Student: The target is an ISLre2 family transposase from Eubacteriales, possibly just one domain of it: MINSIQHFQEQGVKNLTEIFSHYTDDLTKFAEMVYGVTKEVTKLGLSLIKEELESYDELLRKRQDLRKGWYIERRDETKLLTSLGEICYSRTYFHNKETGEYCYLLDRLMGLESHARIS

The starting binder is a nanobody, numbered sequentially like the target: QVQLVETGGGLVQPGGSLKLSCAASGSTFSFNAMGWYRQAPGKQRELVATMLGGVLLYSEDSVKGRFTISRDNAKNTVYLQMNSLKPEDTAVYYCNAISVFGGITDYWGQGTQVTVSS

This is the structural model for those sequences.
């Protein structure tokens, strides 16, 4: 969340300012302005969602005391289709040495284990 | 400034019940995890139960079936319903909240004493 907001403050605001400047120069370009604004806001939304997901995974990775019995195997990228578009995020594959089970704990906690990618 | 305040501790006979509450104040955001730890005299602090978001992530084997953790996100409050209390449950119980905003940060309450004795 913090990195997405900082990037928007540094680059997104600049992009929006340019979009509105072009519209101010020619008011007949209303549709172009709406498209540009939508694209920038959607980009921020996807970045925020990705950052939130990866923040939960980072917590799971760093706090073994919260996931006793589960051990880190690897970190894998996956894609999630949302109403804002496709998100590519990384999360951790764990192994439970007591039960022998493998799973993406983040996906289990979010109810996404079936790989049904719906917004 | 984030503050966690525990309530509900006290003295209870074996087999009794207590409900602990922990309200968080001074935060404009929800916590990613909230939970309960306990520390008995002469022992290290141990995790009792924790929730990641609204989902139970962990509960210590010795309290399963007796303790129930729950959360009210609208009130930034976590609860621990403690039933069938035993003398070995005697400890100071600490509320913990974790935020990942800008890095992983733990917040702790001052603790509430739970004593199970005849």
């Amino acid at each position: 969340m913090i990195n997405s907001i900082q990037h928007f403050q540094e680059q997104g605001v600049k992009n929006l300012t340019e979009i509105f400047s072009h519209y101010t120069d020619d008011l007949t370009k209303f549709a172009e302005m709406v498209y540009g604004v939508t694209k920038e806001v959607t980009k921020l939304g996807l970045s925020l969602i990705k950052e939130e997901l990866e923040s939960y995974d980072e917590l799971l990775r760093k706090r073994q005391d919260l996931r006793k019995g589960w051990y880190i195997e690897r970190r894998d990228e996956t894609k999630l289709l949302t109403s804002l578009g496709e998100i590519c995020y990384s999360r951790t594959y764990f192994h439970n040495k007591e039960t022998g089970e493998y799973c993406y704990l983040l996906d289990r906690l979010m109810g996404l284990e079936s790989h049904a990618r719906i917004s | 400034q984030v503050q966690l305040v525990e309530t509900g501790g006290g003295l209870v006979q074996p087999g009794g019940s207590l409900k602990l509450s922990c309200a968080a104040s001074g935060s404009t955001f929800s916590f990613n995890a909230m939970g309960w730890y306990r520390q008995a005299p002469g022992k290290q602090r141990e995790l009792v139960a924790t929730m990641l978001g609204g989902v139970l992530l962990y509960s210590e084997d010795s309290v399963k079936g007796r303790f129930t953790i729950s959360r009210d996100n609208a009130k930034n409050t976590v609860y621990l319903q403690m039933n069938s209390l035993k003398p070995e449950d005697t400890a100071v119980y600490y509320c913990n909240a974790i935020s990942v905003f800008g890095g992983i940060t733990d917040y702790w309450g001052q603790g509430t004493q739970v004593t199970v004795s005849s």

How does it sit?

Tutor: Mostly against helices. Its CDR2 and CDR3 loops cover a hydrophobic patch of target Tyr56, Leu59, Leu60, Leu66 and Leu109. Binder Tyr37, in the framework, hydrogen-bonds to target Arg63 and Asp65, and binder Asp106 forms a salt bridge with that arginine. All structures and outcomes here are computed predictions, not measurements.

Student: The first mutant has Ser30Arg in CDR1, Leu57Trp in CDR2 and Ile104His in CDR3. Ser30 has no steady contact, Leu57 touches target Leu60, Leu66 and Leu109, and Ile104 meets target Leu59 and Lys62. Is the predicted effect enhancing, neutral or detrimental?

Tutor: Enhancing, so this becomes the best design so far. Trp57 spans target Leu60, Leu105, Arg108 and Leu109 and hydrogen-bonds to Leu66's backbone. His104 meets target Lys62 and Arg63, while Arg30 stays free. The broad indole plausibly helps, though no edit is isolated.

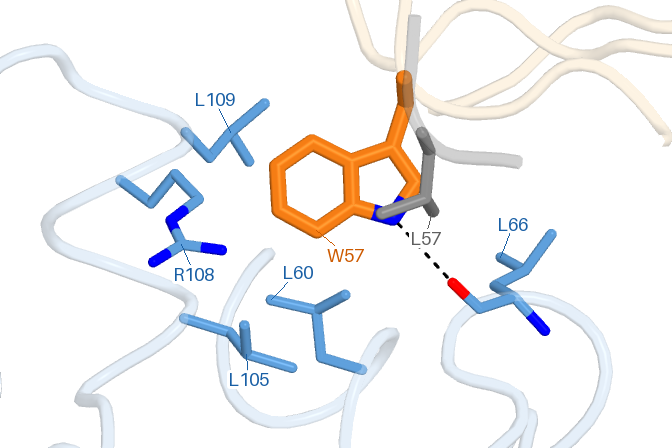
Leu57Trp, old side chain gray and new orange, with target Leu60, Leu66, Leu105, Arg108 and Leu109 in blue. The close-ups each come from a single predicted structure, whose polar contacts are dashed; the text goes by what most predictions agree on, which may be fewer bonds.

Student: In CDR2, Leu52 now touches target Leu59 and Leu109, Gly53 grazes target Tyr56, and Trp57 covers the leucines. Are Leu52Tyr, Gly53Leu and Trp57Ile deleterious?

Tutor: No, they are predicted to be neutral, and are not kept. The pose shifts: Tyr52 hydrogen-bonds to target Glu52 and, like Ile57, rests against target Tyr56. New contacts may offset those lost.

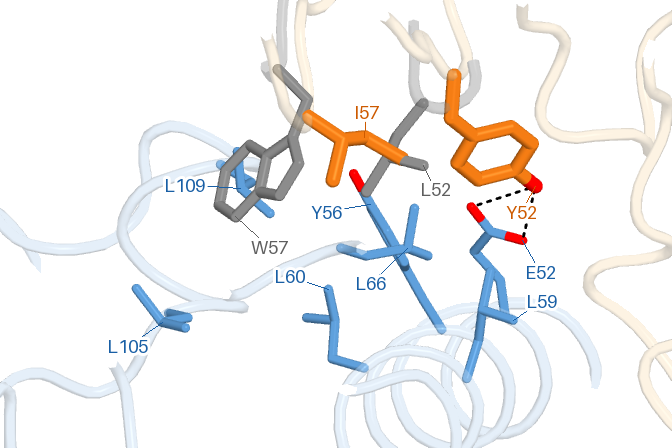
Trp57Ile and Leu52Tyr, with target Glu52, Tyr56 and nearby leucines.

Student: How would you describe the impact of Trp57Phe with Asn96His and Val100Asp in CDR3? Asn96 brushes target Arg63, and Val100 touches target Ser55 and Leu59.

Tutor: Negative, the predictions suggest. Phe57 meets target Leu60, Leu66 and Arg67 but misses Leu105 and Leu109, and Asp100 sits near target Glu52. Reduced coverage and charge repulsion could both contribute.

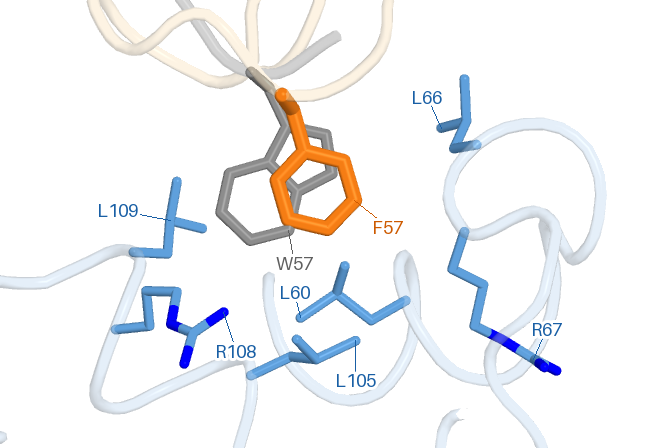
Trp57Phe, with target Leu60, Leu66, Arg67 and Leu109.

Student: Is Trp57Leu, Val100Arg and His104Ile predicted to bind more strongly? It restores two starting residues and replaces the valine against target Ser55 and Leu59.

Tutor: No, it is predicted to bind far more weakly, with no reliable pose. The starting design accommodates Leu57 and Ile104, so I suspect the long, charged Arg100.

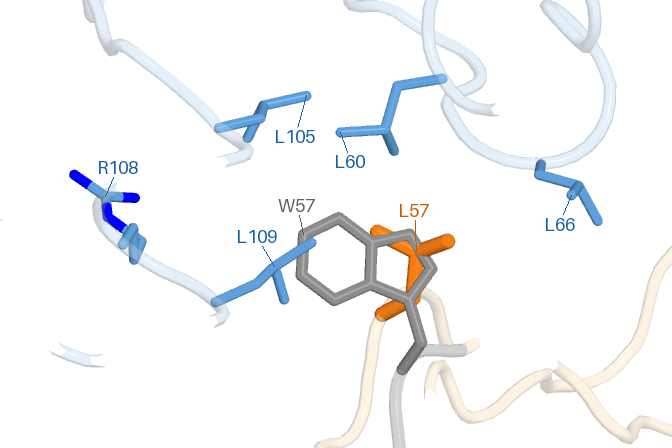
Trp57Leu, with target Leu60, Leu66, Leu105 and Leu109.

Student: How would you classify Leu52Ile, Gly53Arg and Tyr58Asp? Leu52 and Gly53 face the hydrophobic patch, and Tyr58, also in CDR2, lies against target Lys68 and hydrogen-bonds to it.

Tutor: Detrimental, as modelled. Arg53 gains a salt bridge to target Glu52, but Asp58 leaves Lys68, and Trp57 loses target Leu105 and Arg108. Those losses may outweigh the bridge.

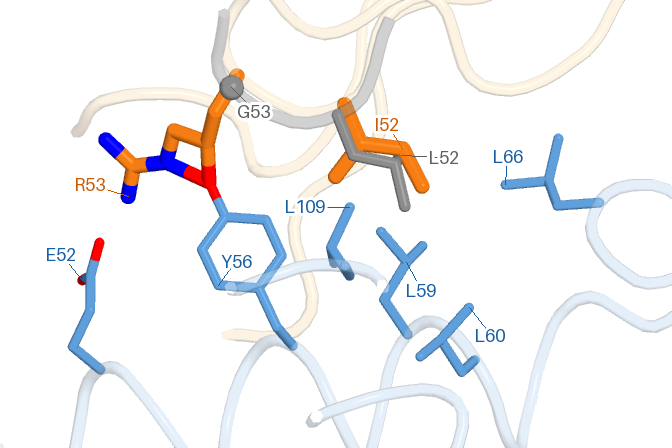
Leu52Ile and Gly53Arg, with target Glu52, Tyr56, Leu59 and Leu109.

Student: Leu52 and Val100 both touch target Leu59. Are Leu52Lys and Val100Tyr deleterious?

Tutor: Yes, severely so in the prediction, and no dependable pose emerges. A charge among leucines or an oversized ring might be responsible.

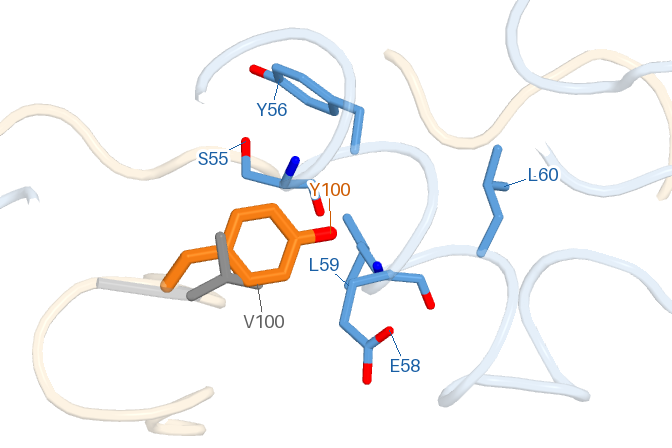
Val100Tyr laid onto the earlier pose, with target Ser55, Tyr56 and Leu59.

Student: What is the impact of Asn32Leu, Val55Trp and Val100Leu? Asn32 in CDR1 touches target Tyr56, Val55 in CDR2 touches target Leu109, and Val100 sits as before.

Tutor: Most likely negative. Trp55 reaches target Leu105, but Trp57 loses it and Leu60, while Leu100 moves to target Met1. The tryptophans may compete for one surface.

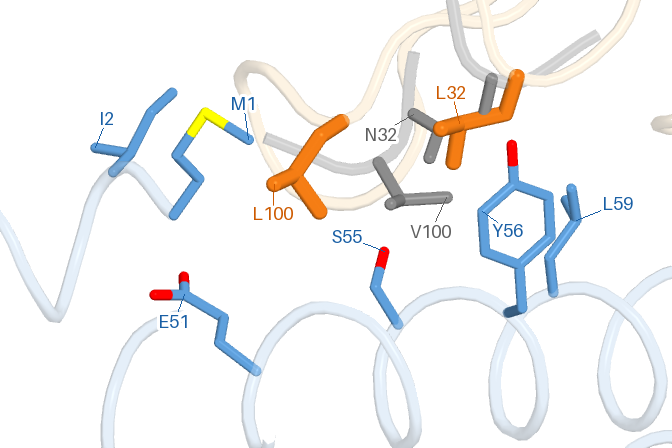
Asn32Leu and Val100Leu, with target Met1, Ser55, Tyr56 and Leu59.

Student: Asn32Gly, Tyr58Ser and His104Lys replace side chains touching target Tyr56, Lys68, and Lys62 with Arg63, respectively. Is stronger binding predicted?

Tutor: No, far weaker binding is. Gly32's backbone hydrogen-bonds to Tyr56, but Ser58 loses Lys68 and Lys104 finds no steady partner. Lysine probably suits those positive neighbours poorly.

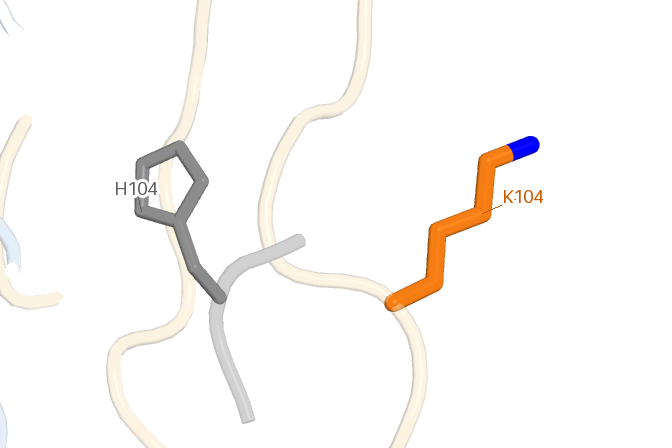
His104Lys, with the old binder laid onto the new pose and no target residue near enough to draw.

Student: Phe31 in CDR1 and Gly102 in CDR3 lack steady contacts. Are Phe31Pro and Gly102Asn enhancing, neutral or detrimental?

Tutor: Enhancing, by prediction, and both join the best design so far. Pro31 only brushes target Tyr56, and Asn102 grazes target Met1 and Ile2. Such faint contacts do not explain the gain.

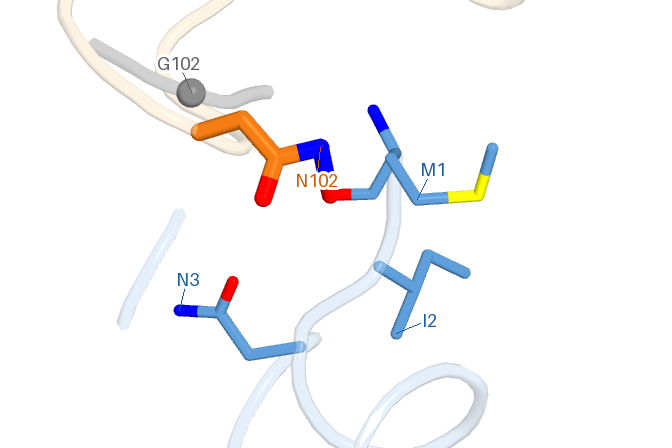
Gly102Asn, with target Met1, Ile2 and Asn3.

Student: Are Thr50Arg in CDR2 and Ile98Leu and Phe101Leu in CDR3 deleterious? On the target, Thr50 touches Leu66, Ile98 touches Leu59 and Arg63, and Phe101 touches Ile2, Glu51 and Ser55.

Tutor: Yes, a large loss is predicted. Arg50 pairs with target Asp65 but lies near positive Arg63, and binder Tyr37 loses its hydrogen bonds to both. Disturbing that network is a plausible cause.

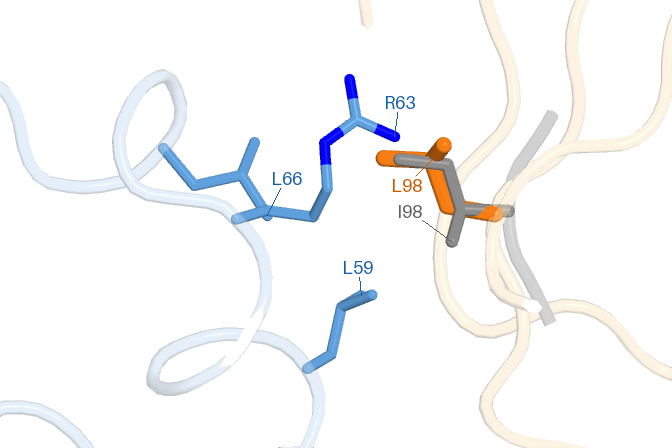
Ile98Leu, with target Leu59, Arg63 and Leu66.

Student: How about the impact of Ser99Thr and Phe101Arg? They replace that same phenylalanine and a CDR3 serine without steady contacts.

Tutor: Positive, as modelled, and both carry forward. Arg101 forms a salt bridge with target Glu52, while Thr99 stays unengaged. Charge pairing is the likelier reason, though threonine could influence loop shape.

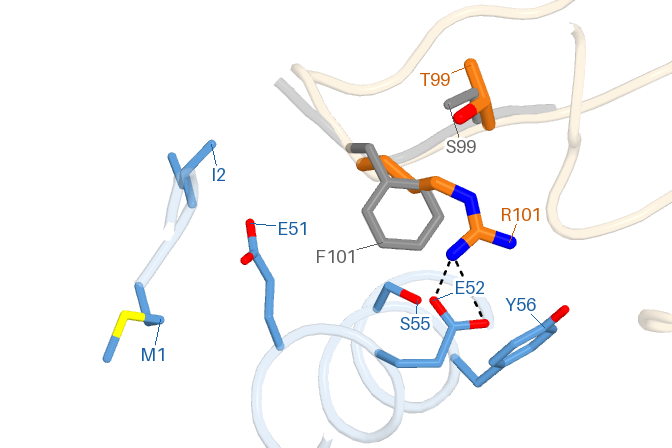
Phe101Arg and Ser99Thr, with target Ile2, Glu51, Glu52 and Ser55.

Student: Arg30 now pairs with target Glu52, Pro31 grazes target Tyr56, and Asn32 touches that tyrosine and hydrogen-bonds to target Ser55. Do Arg30Gln, Pro31Ile and Asn32Gly strengthen predicted binding?

Tutor: Yes, they appear to, giving a new best design so far. Gln30 and Ile31 make no steady contact, but the backbones of Gly32 and Val100 hydrogen-bond to target Tyr56 and Ser55, respectively, and binder Phe29 reaches target Met1. The loops may settle better. Gly32 also appears in an earlier, much poorer mutant, so its company seems to matter.

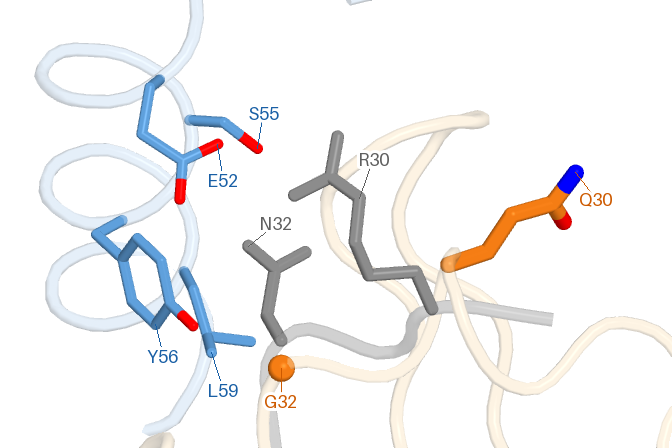
Asn32Gly and Arg30Gln, with target Glu52, Ser55 and Tyr56.

Student: How would you classify Gly53Val, Arg101His and Asp106Glu? Gly53 skims target Tyr56, Arg101 engages target Met1 and Glu52, and Asp106 in CDR3 pairs with target Arg63.

Tutor: Strongly detrimental, in the prediction. Glu106 keeps its salt bridge, but His101 trades one for a hydrogen bond. Val53 reaches target Leu109 as binder Val55 and Trp57 lose it. Crowding and weaker charge pairing may combine.

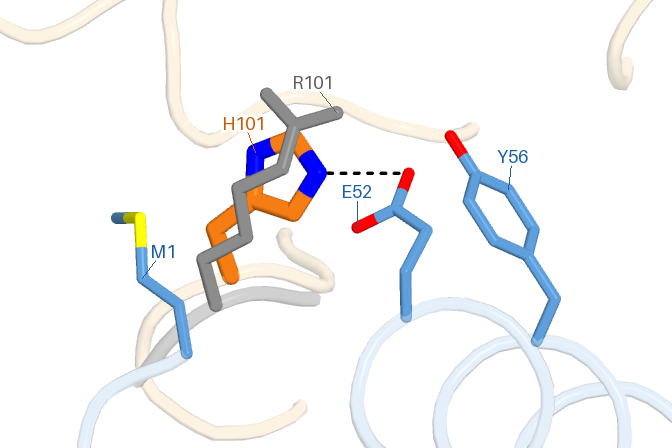
Arg101His, with target Met1, Glu52 and Tyr56.

Student: Are Phe29Tyr, Leu52Lys and Arg101Leu deleterious? Phe29 in CDR1 touches target Met1, Leu52 touches target Leu109, and Arg101 holds target Glu52.

Tutor: Yes, predicted binding falls sharply. Tyr29 leaves Met1, Leu101 cannot form the salt bridge, and Lys52 brings charge against target Tyr56 and Leu109. Any of these could contribute.

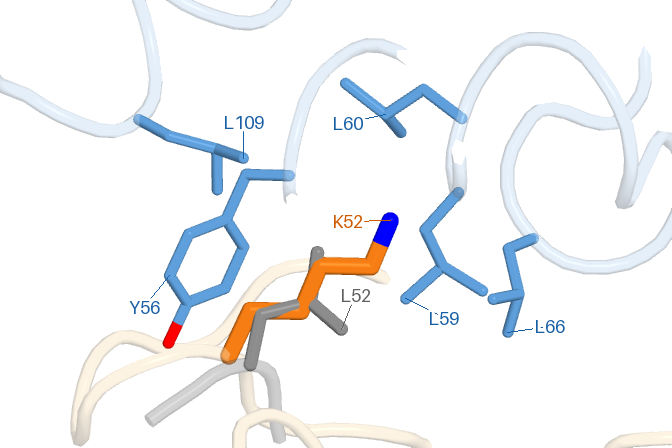
Leu52Lys, with target Tyr56, Leu59 and Leu109.

Student: What impact do Ile98Arg and Arg101Gln have? Ile98 rests on target Leu59, and Arg101 sits as before.

Tutor: Very negative, most likely. Arg98 pairs with target Asp65 but presses against Arg63, which loses its bond to binder Tyr37. Gln101 holds target Met1 without the Glu52 bridge. Repulsion and lost pairing probably both hurt.

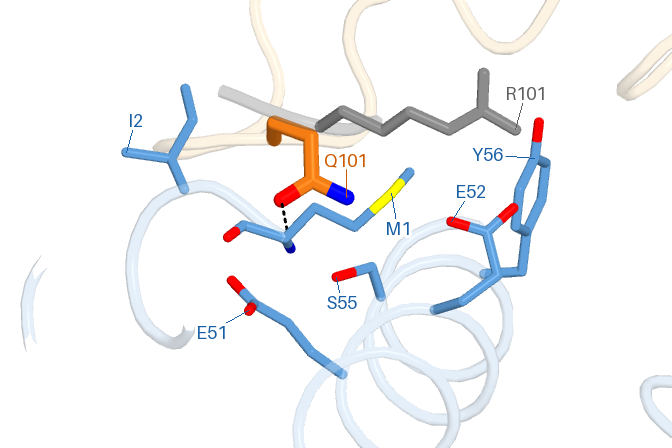
Arg101Gln, with target Met1, Ile2 and Glu52.

Student: With Ile98 on target Leu59 and Asn102 grazing target Ile2, should Ile98Tyr and Asn102Asp give stronger binding?

Tutor: No, much weaker binding is expected. Tyr98 touches target Leu59 and Arg63, and Asp102 rests on Ile2, but binder His104 loses its hydrogen bonds to target Ser55 and Lys62. The larger ring or the new charge may displace CDR3.

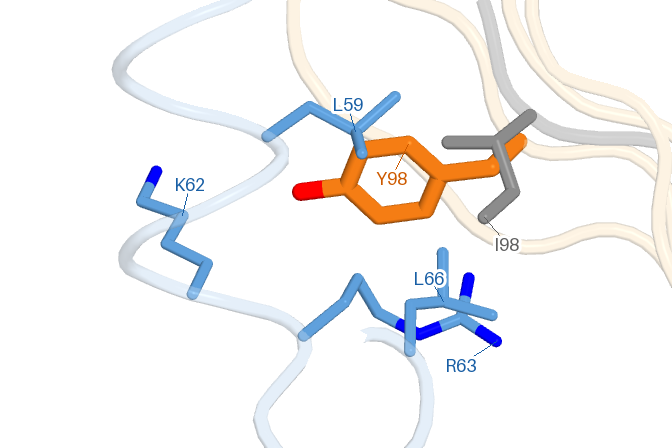
Ile98Tyr, with target Leu59, Lys62, Arg63 and Leu66.

Student: Which design is best overall?

Tutor: The one carrying Ser30Gln, Phe31Ile, Asn32Gly, Leu57Trp, Ser99Thr, Phe101Arg, Gly102Asn and Ile104His. It is predicted to be far better than the start, with a confidently modelled interface: QVQLVETGGGLVQPGGSLKLSCAASGSTFQIGAMGWYRQAPGKQRELVATMLGGVLWYSEDSVKGRFTISRDNAKNTVYLQMNSLKPEDTAVYYCNAITVRNGHTDYWGQGTQVTVSS

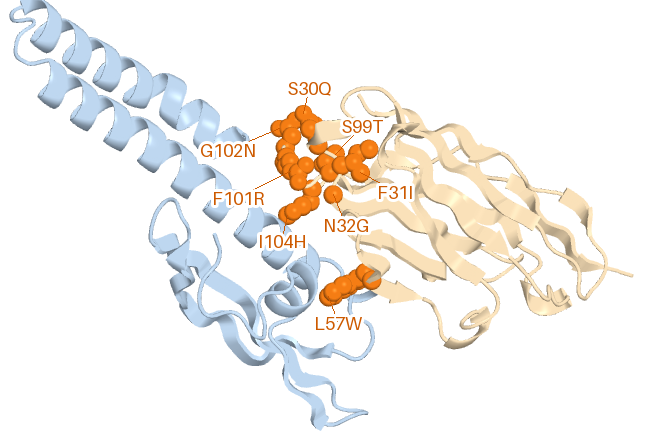
The final complex, target pale blue and binder pale orange, with side chains changed from the start as orange spheres.

Student: So what does this target want from a binder?

Tutor: The predictions favor hydrophobic cover for its leucines, from a broad Trp57 supported by Leu47, Leu52, Val55 and Ile98. Around that, they favor Arg101 opposite target Glu52, Asp106 opposite target Arg63, Tyr37 bonding to target Arg63 and Asp65, Tyr58 against target Lys68, and His104 bonding to target Ser55 and Lys62. Compact Gly32 and Val100 add backbone hydrogen bonds.

They disfavor arginine at binder positions 50 and 98, near target Arg63, along with lysine at 52 or 104, and extra bulk or charge at 98 and 100. Since the edits come in groups, these preferences are inferences, but a new salt bridge repeatedly fails to pay when established contacts are lost with it.